A nanobody against a bacterial toxin, swap by swap

The target is a bacterial toxin, or possibly one domain of it. The site combines an exposed helix face, the neighbouring strands and loops, and the N-terminus.

Target sequence: MKYEWDSEKNEWLKEERGISFEKILFHLARGDVWKLTDHPDQENYPGQRIYFVVVEDYIYLVPHVVEKDDIFLKTIIPSRKATQAYKKEQEG

Starting nanobody, 118 residues: QVQLVESGGGLVQPGGSLRLSCAASGFTSSYDAMTWVRQAPGKGPEWIAVIFSNGLTYRTDSTKGRFTISRDNAKNTLYLQMTSLKPEDTALYYCAKYNLLLARIEYRGPGTQVTVSS

Backbone model:
Amino acid sequence: MKYEWDSEKNEWLKEERGISFEKILFHLARGDVWKLTDHPDQENYPGQRIYFVVVEDYIYLVPHVVEKDDIFLKTIIPSRKATQAYKKEQEG
Amino acid sequence: QVQLVESGGGLVQPGGSLRLSCAASGFTSSYDAMTWVRQAPGKGPEWIAVIFSNGLTYRTDSTKGRFTISRDNAKNTLYLQMTSLKPEDTALYYCAKYNLLLARIEYRGPGTQVTVSS
């Protein structure tokens, strides 16, 4: 099982959001995941889950699906709300 | 039962080389992602490299390409080839079974000590 992604999407993320799947993969491989949830809309996104990935104390949402022993990363969404919740939890 | 046992550590002079081994038992390590992690005294763990079931590898930039992860599937054994060793590489090195689905380490070995000093 390995991580996969669309290369054209990755170039868009680098240009528009300053983040890449390679950067996310580095943190995934380190276990820098705050939490993992099912996608809230399972009717439109069946089987899709979301990693909450920690990158330099900021939370990125990484929707993904599992296909034939591969994990396909869909996109990378920076989240201020998740970051605030994460930081409050770290403070105790 | 799952076991990971590291070996190949020791005292080495700066500029030297070592190959660390991680013998896996109780599971087929080629079906999993396997990682190397190091921890220096008083510091947090530092991820070094991962090898996935398809043979794809990634490694930390912090070692500047001096360390290479590999696997011998027939021996169920993971390796870390270390070259151009520096005093800053002094740490306990351990291997771990990585759960891709949960994006976290499931099991780790007790580690092997690497000490780089003249």
């Amino acid at each position: 099982m390995k991580y996969e992604w669309d290369s054209e999407k990755n170039e868009w993320l680098k240009e528009e959001r300053g983040i890449s799947f390679e950067k996310i993969l580095f943190h995934l491989a380190r276990g820098d995941v705050w939490k993992l949830t099912d996608h809230p809309d399972q009717e439109n996104y069946p089987g899709q889950r979301i990693y909450f990935v920690v990158v330099e104390d900021y939370i990125y949402l990484v929707p993904h699906v599992v296909e034939k022993d591969d994990i396909f990363l869909k996109t990378i969404i920076p989240s201020r709300k998740a970051t605030q919740a994460y930081k409050k939890e770290q403070e105790g | 039962q799952v076991q990971l046992v590291e070996s190949g550590g020791g005292l080495v002079q700066p500029g030297g080389s070592l190959r660390l081994s991680c013998a896996a038992s109780g599971f087929t390590s080629s079906y999993d992602a396997m990682t190397w992690v190091r921890q220096a005294p008083g510091k947090g763990p530092e991820w070094i490299a991962v090898i996935f079931s398809n043979g794809l590898t990634y490694r930390t930039d912090s070692t500047k390409g001096r360390f290479t992860i590999s696997r011998d599937n027939a021996k169920n054994t993971l390796y870390l080839q270390m070259t151009s060793l520096k005093p800053e590489d002094t740490a306990l090195y351990y291997c771990a079974k990585y759960n891709l689905l949960l994006a976290r380490i499931e099991y780790r070995g007790p580690g092997t000590q690497v000490t780089v000093s003249s």

Numbering runs sequentially along each chain, without an antibody scheme. Every structure here, and every gain or loss in binding, is a computational estimate rather than a measurement.

At the start, the binder's framework residue W47 lies against F26 and R30 of the target helix, while V50 and F52 in CDR2 meet target A29 and Y3. CDR3 reaches from the end of that helix across to the strands and N-terminus. Each mutant is made from and compared with the reference, meaning the best design so far, and its swaps are kept only if it ranks higher.

The first swap is A103R, in CDR3, where the alanine rests against target V33 and Y51. With A103R, the predicted association with the target deteriorates. The mutant cannot be placed reliably, so its contacts are unknown, but a long, charged side chain probably suits this largely nonpolar spot poorly.

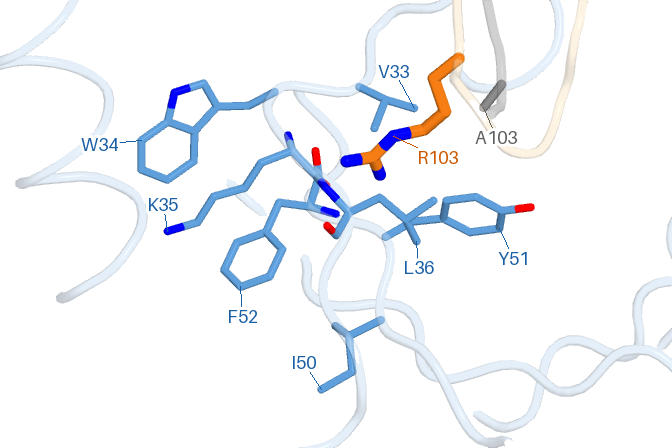
A103R laid onto the earlier pose, with the old side chain gray, the new one orange, and target residues including V33, L36 and Y51 blue. Each close-up shows one of several predicted models, with close polar atoms joined by dashes; the discussion ignores those that don't recur across predictions.

A103G instead removes the methyl group that meets target V33 and Y51. This mutant is expected to bind more weakly than the reference, and its position too is uncertain. Glycine may both give up packing and loosen the loop.

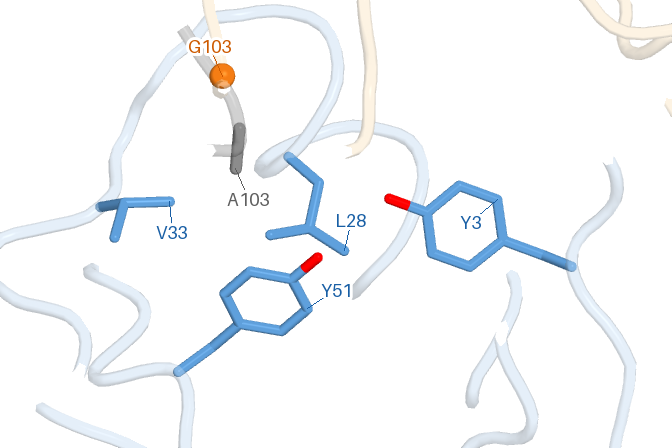
A103G with target Y3, L28, V33 and Y51.

A103W puts a large aromatic ring at the same contact. After this swap, the binder is predicted to hold the target more loosely, again with no dependable bound structure. Since arginine, glycine and tryptophan all trail alanine, I infer that the space fits a small side chain.

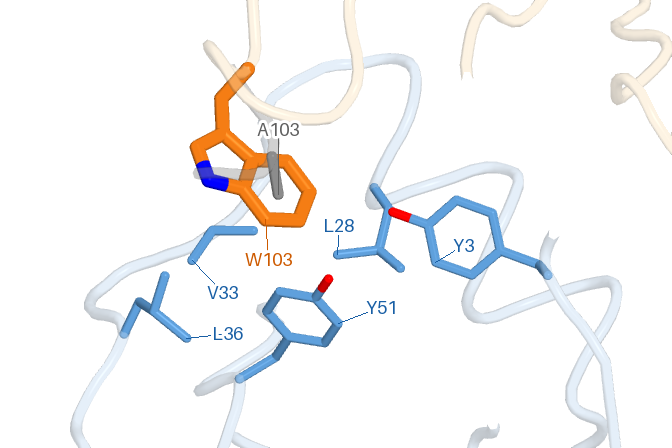
A103W with target Y3, L28, V33, L36 and Y51.

T35V exchanges a hydroxyl for a methyl at a CDR1 position that has no persistent contact with the target. Following T35V, the modelled complex is less stable, and the starting design remains the reference. No clear binding mode emerges, and contacts do not explain the loss. The hydroxyl may matter within the nanobody itself.

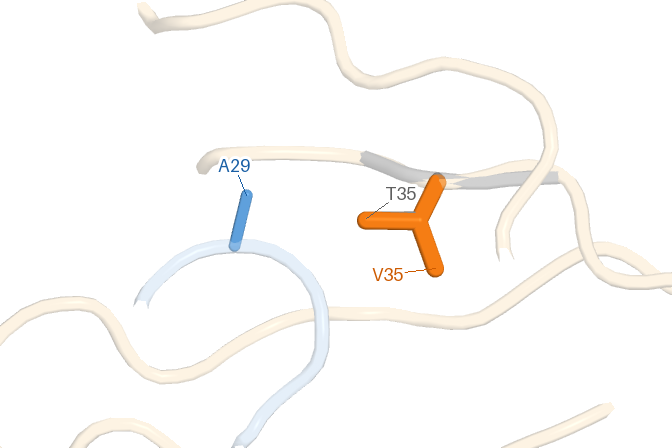
T35V superimposed on the earlier pose, with target A29.

L101P alters the CDR3 leucine that lies against target M1, V66 and I71. The resulting complex is predicted to be tighter, and this mutant becomes the reference. Proline keeps the packing with target M1 and I71, loses V66, and gains a hydrogen bond from its backbone to target Y51. Its ring restricts backbone rotation, which plausibly holds the loop in a shape suited to that bond.

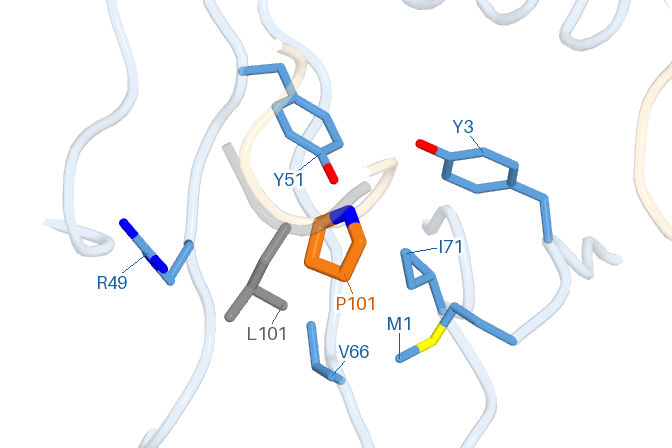
L101P with target M1, Y3, R49, Y51, V66 and I71.

S29F replaces a CDR1 serine that makes no lasting contact with the target. In the prediction, this mutant engages the target far more strongly than the reference, so F29 is carried forward with P101. The contacts do not account for it: the phenylalanine also stays off the target, and binder A103 even loses its packing against target V33. Position 29 is often hydrophobic and tucked inward in antibody domains, so the ring may organise CDR1 from within.

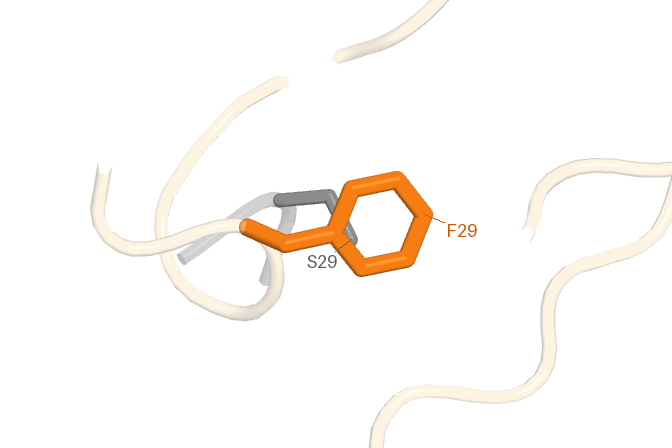
S29F with the old binder laid onto the new pose and no target residue near enough to draw.

S53G strips the side chain from a CDR2 serine that, in this reference, hydrogen bonds to the backbone of target M1. With S53G, the computed association weakens. Glycine only grazes M1, and binder Y58 comes away from target F26. The missing bond and a more flexible CDR2 could both contribute.

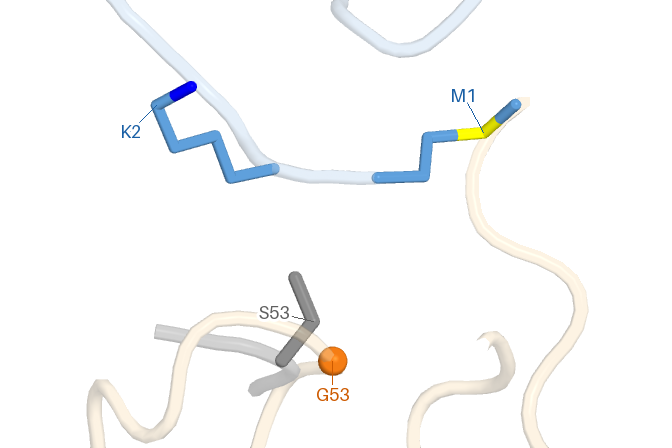
S53G with target M1 and K2.

Next door, N54M changes an asparagine that sits against target K2. This mutant is expected to bind far more weakly than the reference. It has no trustworthy placement, so I can only suggest that a short polar amide suits the lysine's surroundings better than a longer, greasy chain.

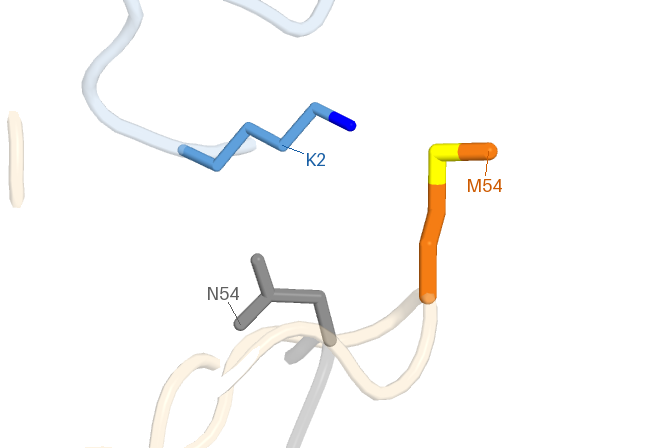
N54M with target K2.

S53Y returns to the serine bonded to the backbone of target M1. After S53Y, the binder is predicted to grip more loosely than the reference. Tyrosine does lie against target M1 and K2, but the hydrogen bond is gone. Taken with glycine, this suggests that a small, well-placed hydroxyl is worth more here than extra contact surface.

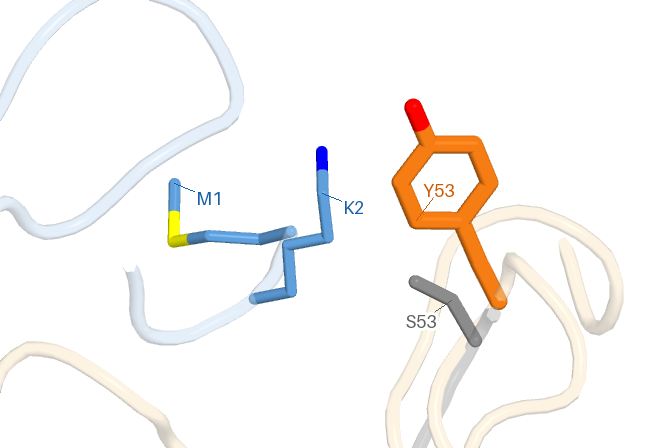
S53Y with target M1 and K2.

Y31S+D32Y+Y98V spans CDR1 and CDR3. Binder Y31 shares a backbone hydrogen bond with target M1, and D32 has no regular partner. Y98 hydrogen bonds to target Y3 and the L28 backbone while resting on A29. Following these swaps, the modelled complex is much less stable. S31 keeps the backbone bond, Y32 merely brushes target M1, and V98 makes no consistent contact. New packing of binder Y58 on target E22, and of A103 on target L28 and V33, does not compensate. Losing Y98 is the likeliest cause, though this mutant does not isolate it.

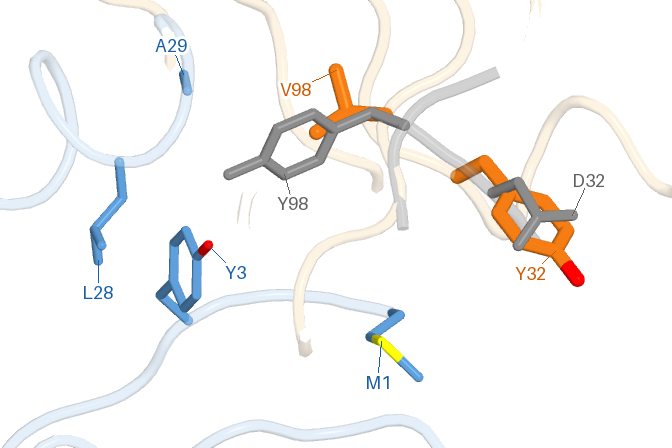
Y98V and D32Y with target M1, Y3, L28 and A29.

Y31D+Y58R+P101L touches all three CDRs. Y31 has its backbone bond to target M1, Y58 covers target L25 and F26, and P101 meets target M1 and I71 and bonds to Y51. This complex is predicted to be far looser than the reference, and its geometry is unresolved. Besides undoing the proline, the mutant puts a charge opposite hydrophobic helix residues, and either could be costly.

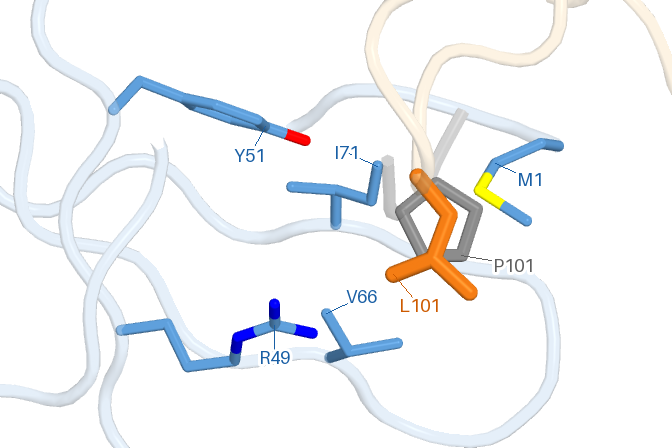
P101L with target M1, R49, Y51, V66 and I71.

P101L+L102R+A103G rewrites a continuous stretch of CDR3. Beside the same proline, L102 skims target L36 and R49, and A103 leans on target Y51. The mutant is computed to engage the target far less strongly, with no reliable docking. Leucine at 101 and glycine at 103 have each ranked lower in single comparisons, so the arginine need not be to blame.

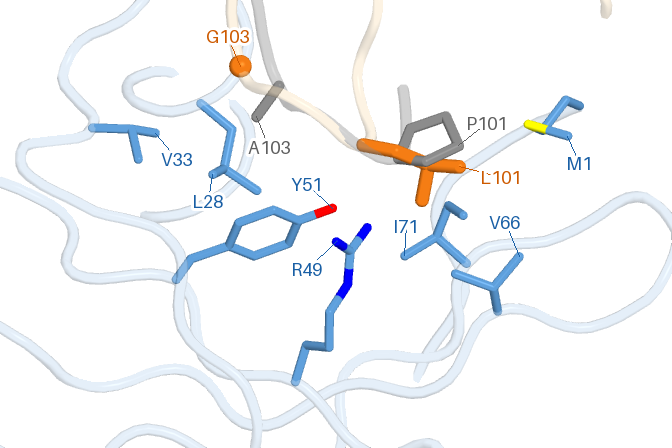
P101L and A103G overlaid on the earlier pose, with target residues including V33, Y51 and I71.

F52R replaces the CDR2 ring that sits against target Y3 and L25. With F52R, the predicted association deteriorates sharply, and no convincing complex forms in the model. The phenylalanine probably provides a nonpolar bridge between the target's N-terminus and helix, which a flexible, charged arginine cannot supply.

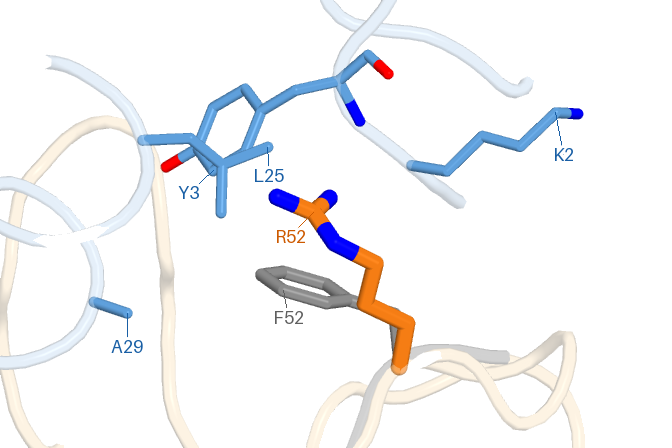
F52R laid onto the earlier pose, with target K2, Y3, L25 and A29.

Y98G removes the side chain that bonds to target Y3 and the L28 backbone and covers A29. This mutant is expected to show far weaker binding than the reference, and it cannot be positioned with confidence. Here the loss belongs to position 98 alone, although ring packing, hydrogen bonding and backbone stiffness may all be involved.

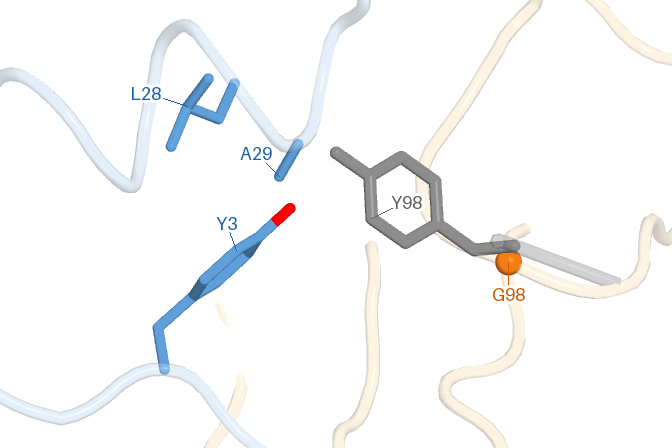
Y98G superimposed on the earlier pose, with target Y3, L28 and A29.

A33L+Y58F+L102F makes a swap in each CDR. A33 has no settled contact, Y58 lies on target L25 and F26, and L102 only just reaches target L36 and R49. After these swaps, the binder is predicted to hold the target far more tightly, and all three enter the reference. L33 now meets target K2, F58 adds target A29 to its helix contacts, and F102 settles against target L36.

The surrounding interface shifts too. Binder D32 forms a salt bridge with target K2, F52 reaches target A29, and N54 hydrogen bonds to target Y3. Meanwhile Y31 gives up its backbone bond to target M1, and W47 loses a hydrogen bond and packing at target A29. Fuller nonpolar packing may seat the binder better, but no single swap can take the credit.

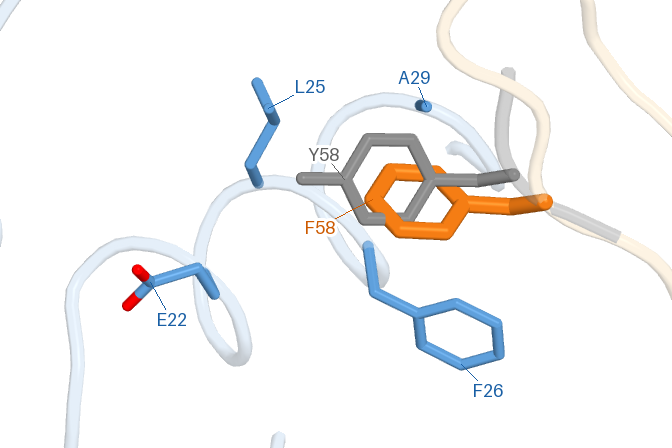
Y58F with target E22, L25, F26 and A29.

In L33A+Y98F+P101L, the first swap shortens the leucine on target K2. The second takes the hydroxyl from Y98, which now bonds to the backbone of target L28 and G31 and lies against L28 and A29. The third replaces P101, whose backbone bonds to target R49 and Y51 while it contacts V66, D69 and I71. Following these swaps, the modelled complex is less stable.

A33 loses contact, F98 retains only target A29, and L101 keeps only target Y51 and I71. The contacts recently gained by D32, F52 and N54 disappear. In exchange, the hydrogen bonds of Y31 and W47 return, and V50 touches target A29. The lost polar contacts probably matter, though the cost cannot be divided among the swaps.

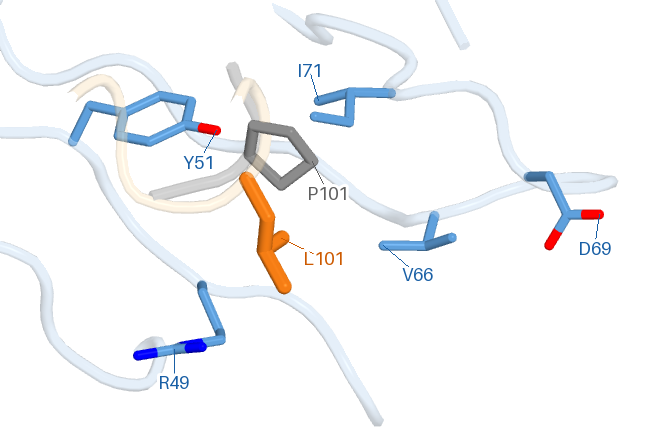
P101L with target R49, Y51, V66, D69 and I71.

F52M+S53M+Y98L changes the ring on target Y3, L25 and A29, a serine now only glancing off target M1 and K2, and the tyrosine bonded to the end of the target helix. The complex is predicted to be much looser than the reference, with no well-defined arrangement. Flexible hydrophobic chains may be poor substitutes for the two rings, although the serine swap could contribute.

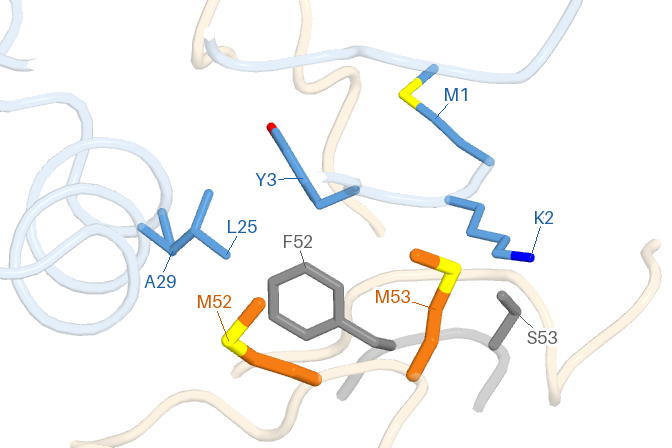
F52M and S53M with target M1, K2, Y3, L25 and A29.

D32S+Y98T+A103D alters the aspartate paired with target K2, that same tyrosine, and the alanine now against target V33. This mutant is computed to engage the target far less strongly than the reference, and its placement is uncertain. Each swap is suspect: serine cannot form the salt bridge, threonine lacks tyrosine's reach, and aspartate brings charge to a nonpolar contact.

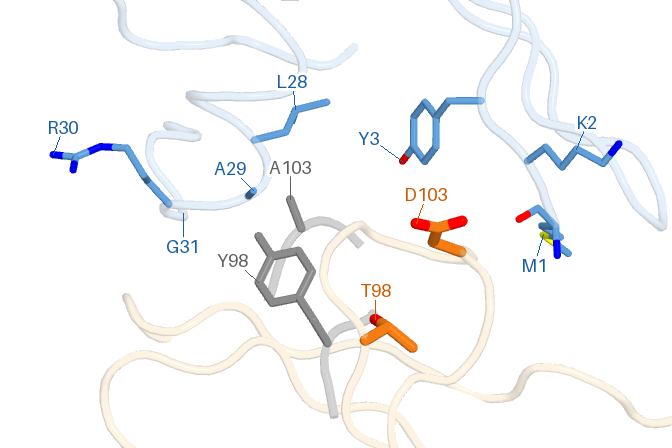
Y98T and A103D with target residues including Y3, L28, A29 and G31.

The best design of the series is the starting nanobody with S29F+A33L+Y58F+L101P+L102F. It is predicted to bind far better than the start, and its interface is modelled with confidence.

Its sequence: QVQLVESGGGLVQPGGSLRLSCAASGFTFSYDLMTWVRQAPGKGPEWIAVIFSNGLTFRTDSTKGRFTISRDNAKNTLYLQMTSLKPEDTALYYCAKYNLPFARIEYRGPGTQVTVSS

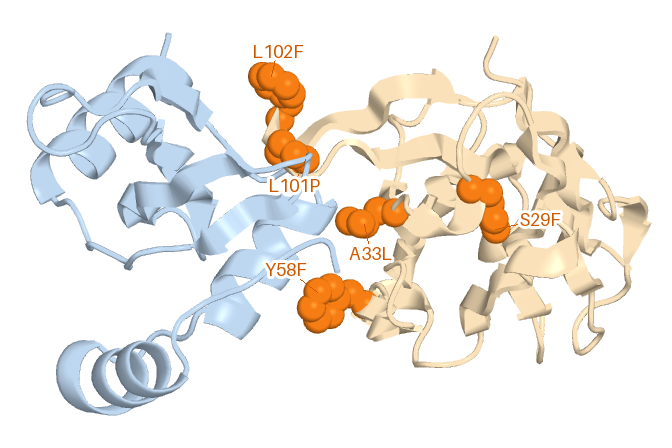
The whole final complex, with the target pale blue, the binder pale orange, and side chains that differ from the start as orange spheres.

The predictions favor a binder that covers the target helix with aromatic rings. W47, F52 and F58 together span target L25, F26, A29 and R30, with F52 and L56 also meeting target Y3. Tyrosine is preferred at 98, where it both packs and bonds to the backbone of target L28 and G31. Further along CDR3, the preference is for nonpolar residues with an available backbone: L100 and P101 bond to target Y51 and pack against I71, F102 covers target L36, and a small alanine at 103 fits against target V33.

Around the target's N-terminus the favored chemistry is more polar. D32 pairs with target K2, flanked by L33 and Y31, and the latter also bonds to target D70 and the K68 backbone. Short polar residues do best at binder positions 53 and 54. Away from the interface, F29 and T35 are preferred, perhaps for structural support. The predictions argue against arginine at 52, bulk or charge at 103, large side chains at 53 and 54, glycine at 53, 98 or 103, and a return to leucine at 101.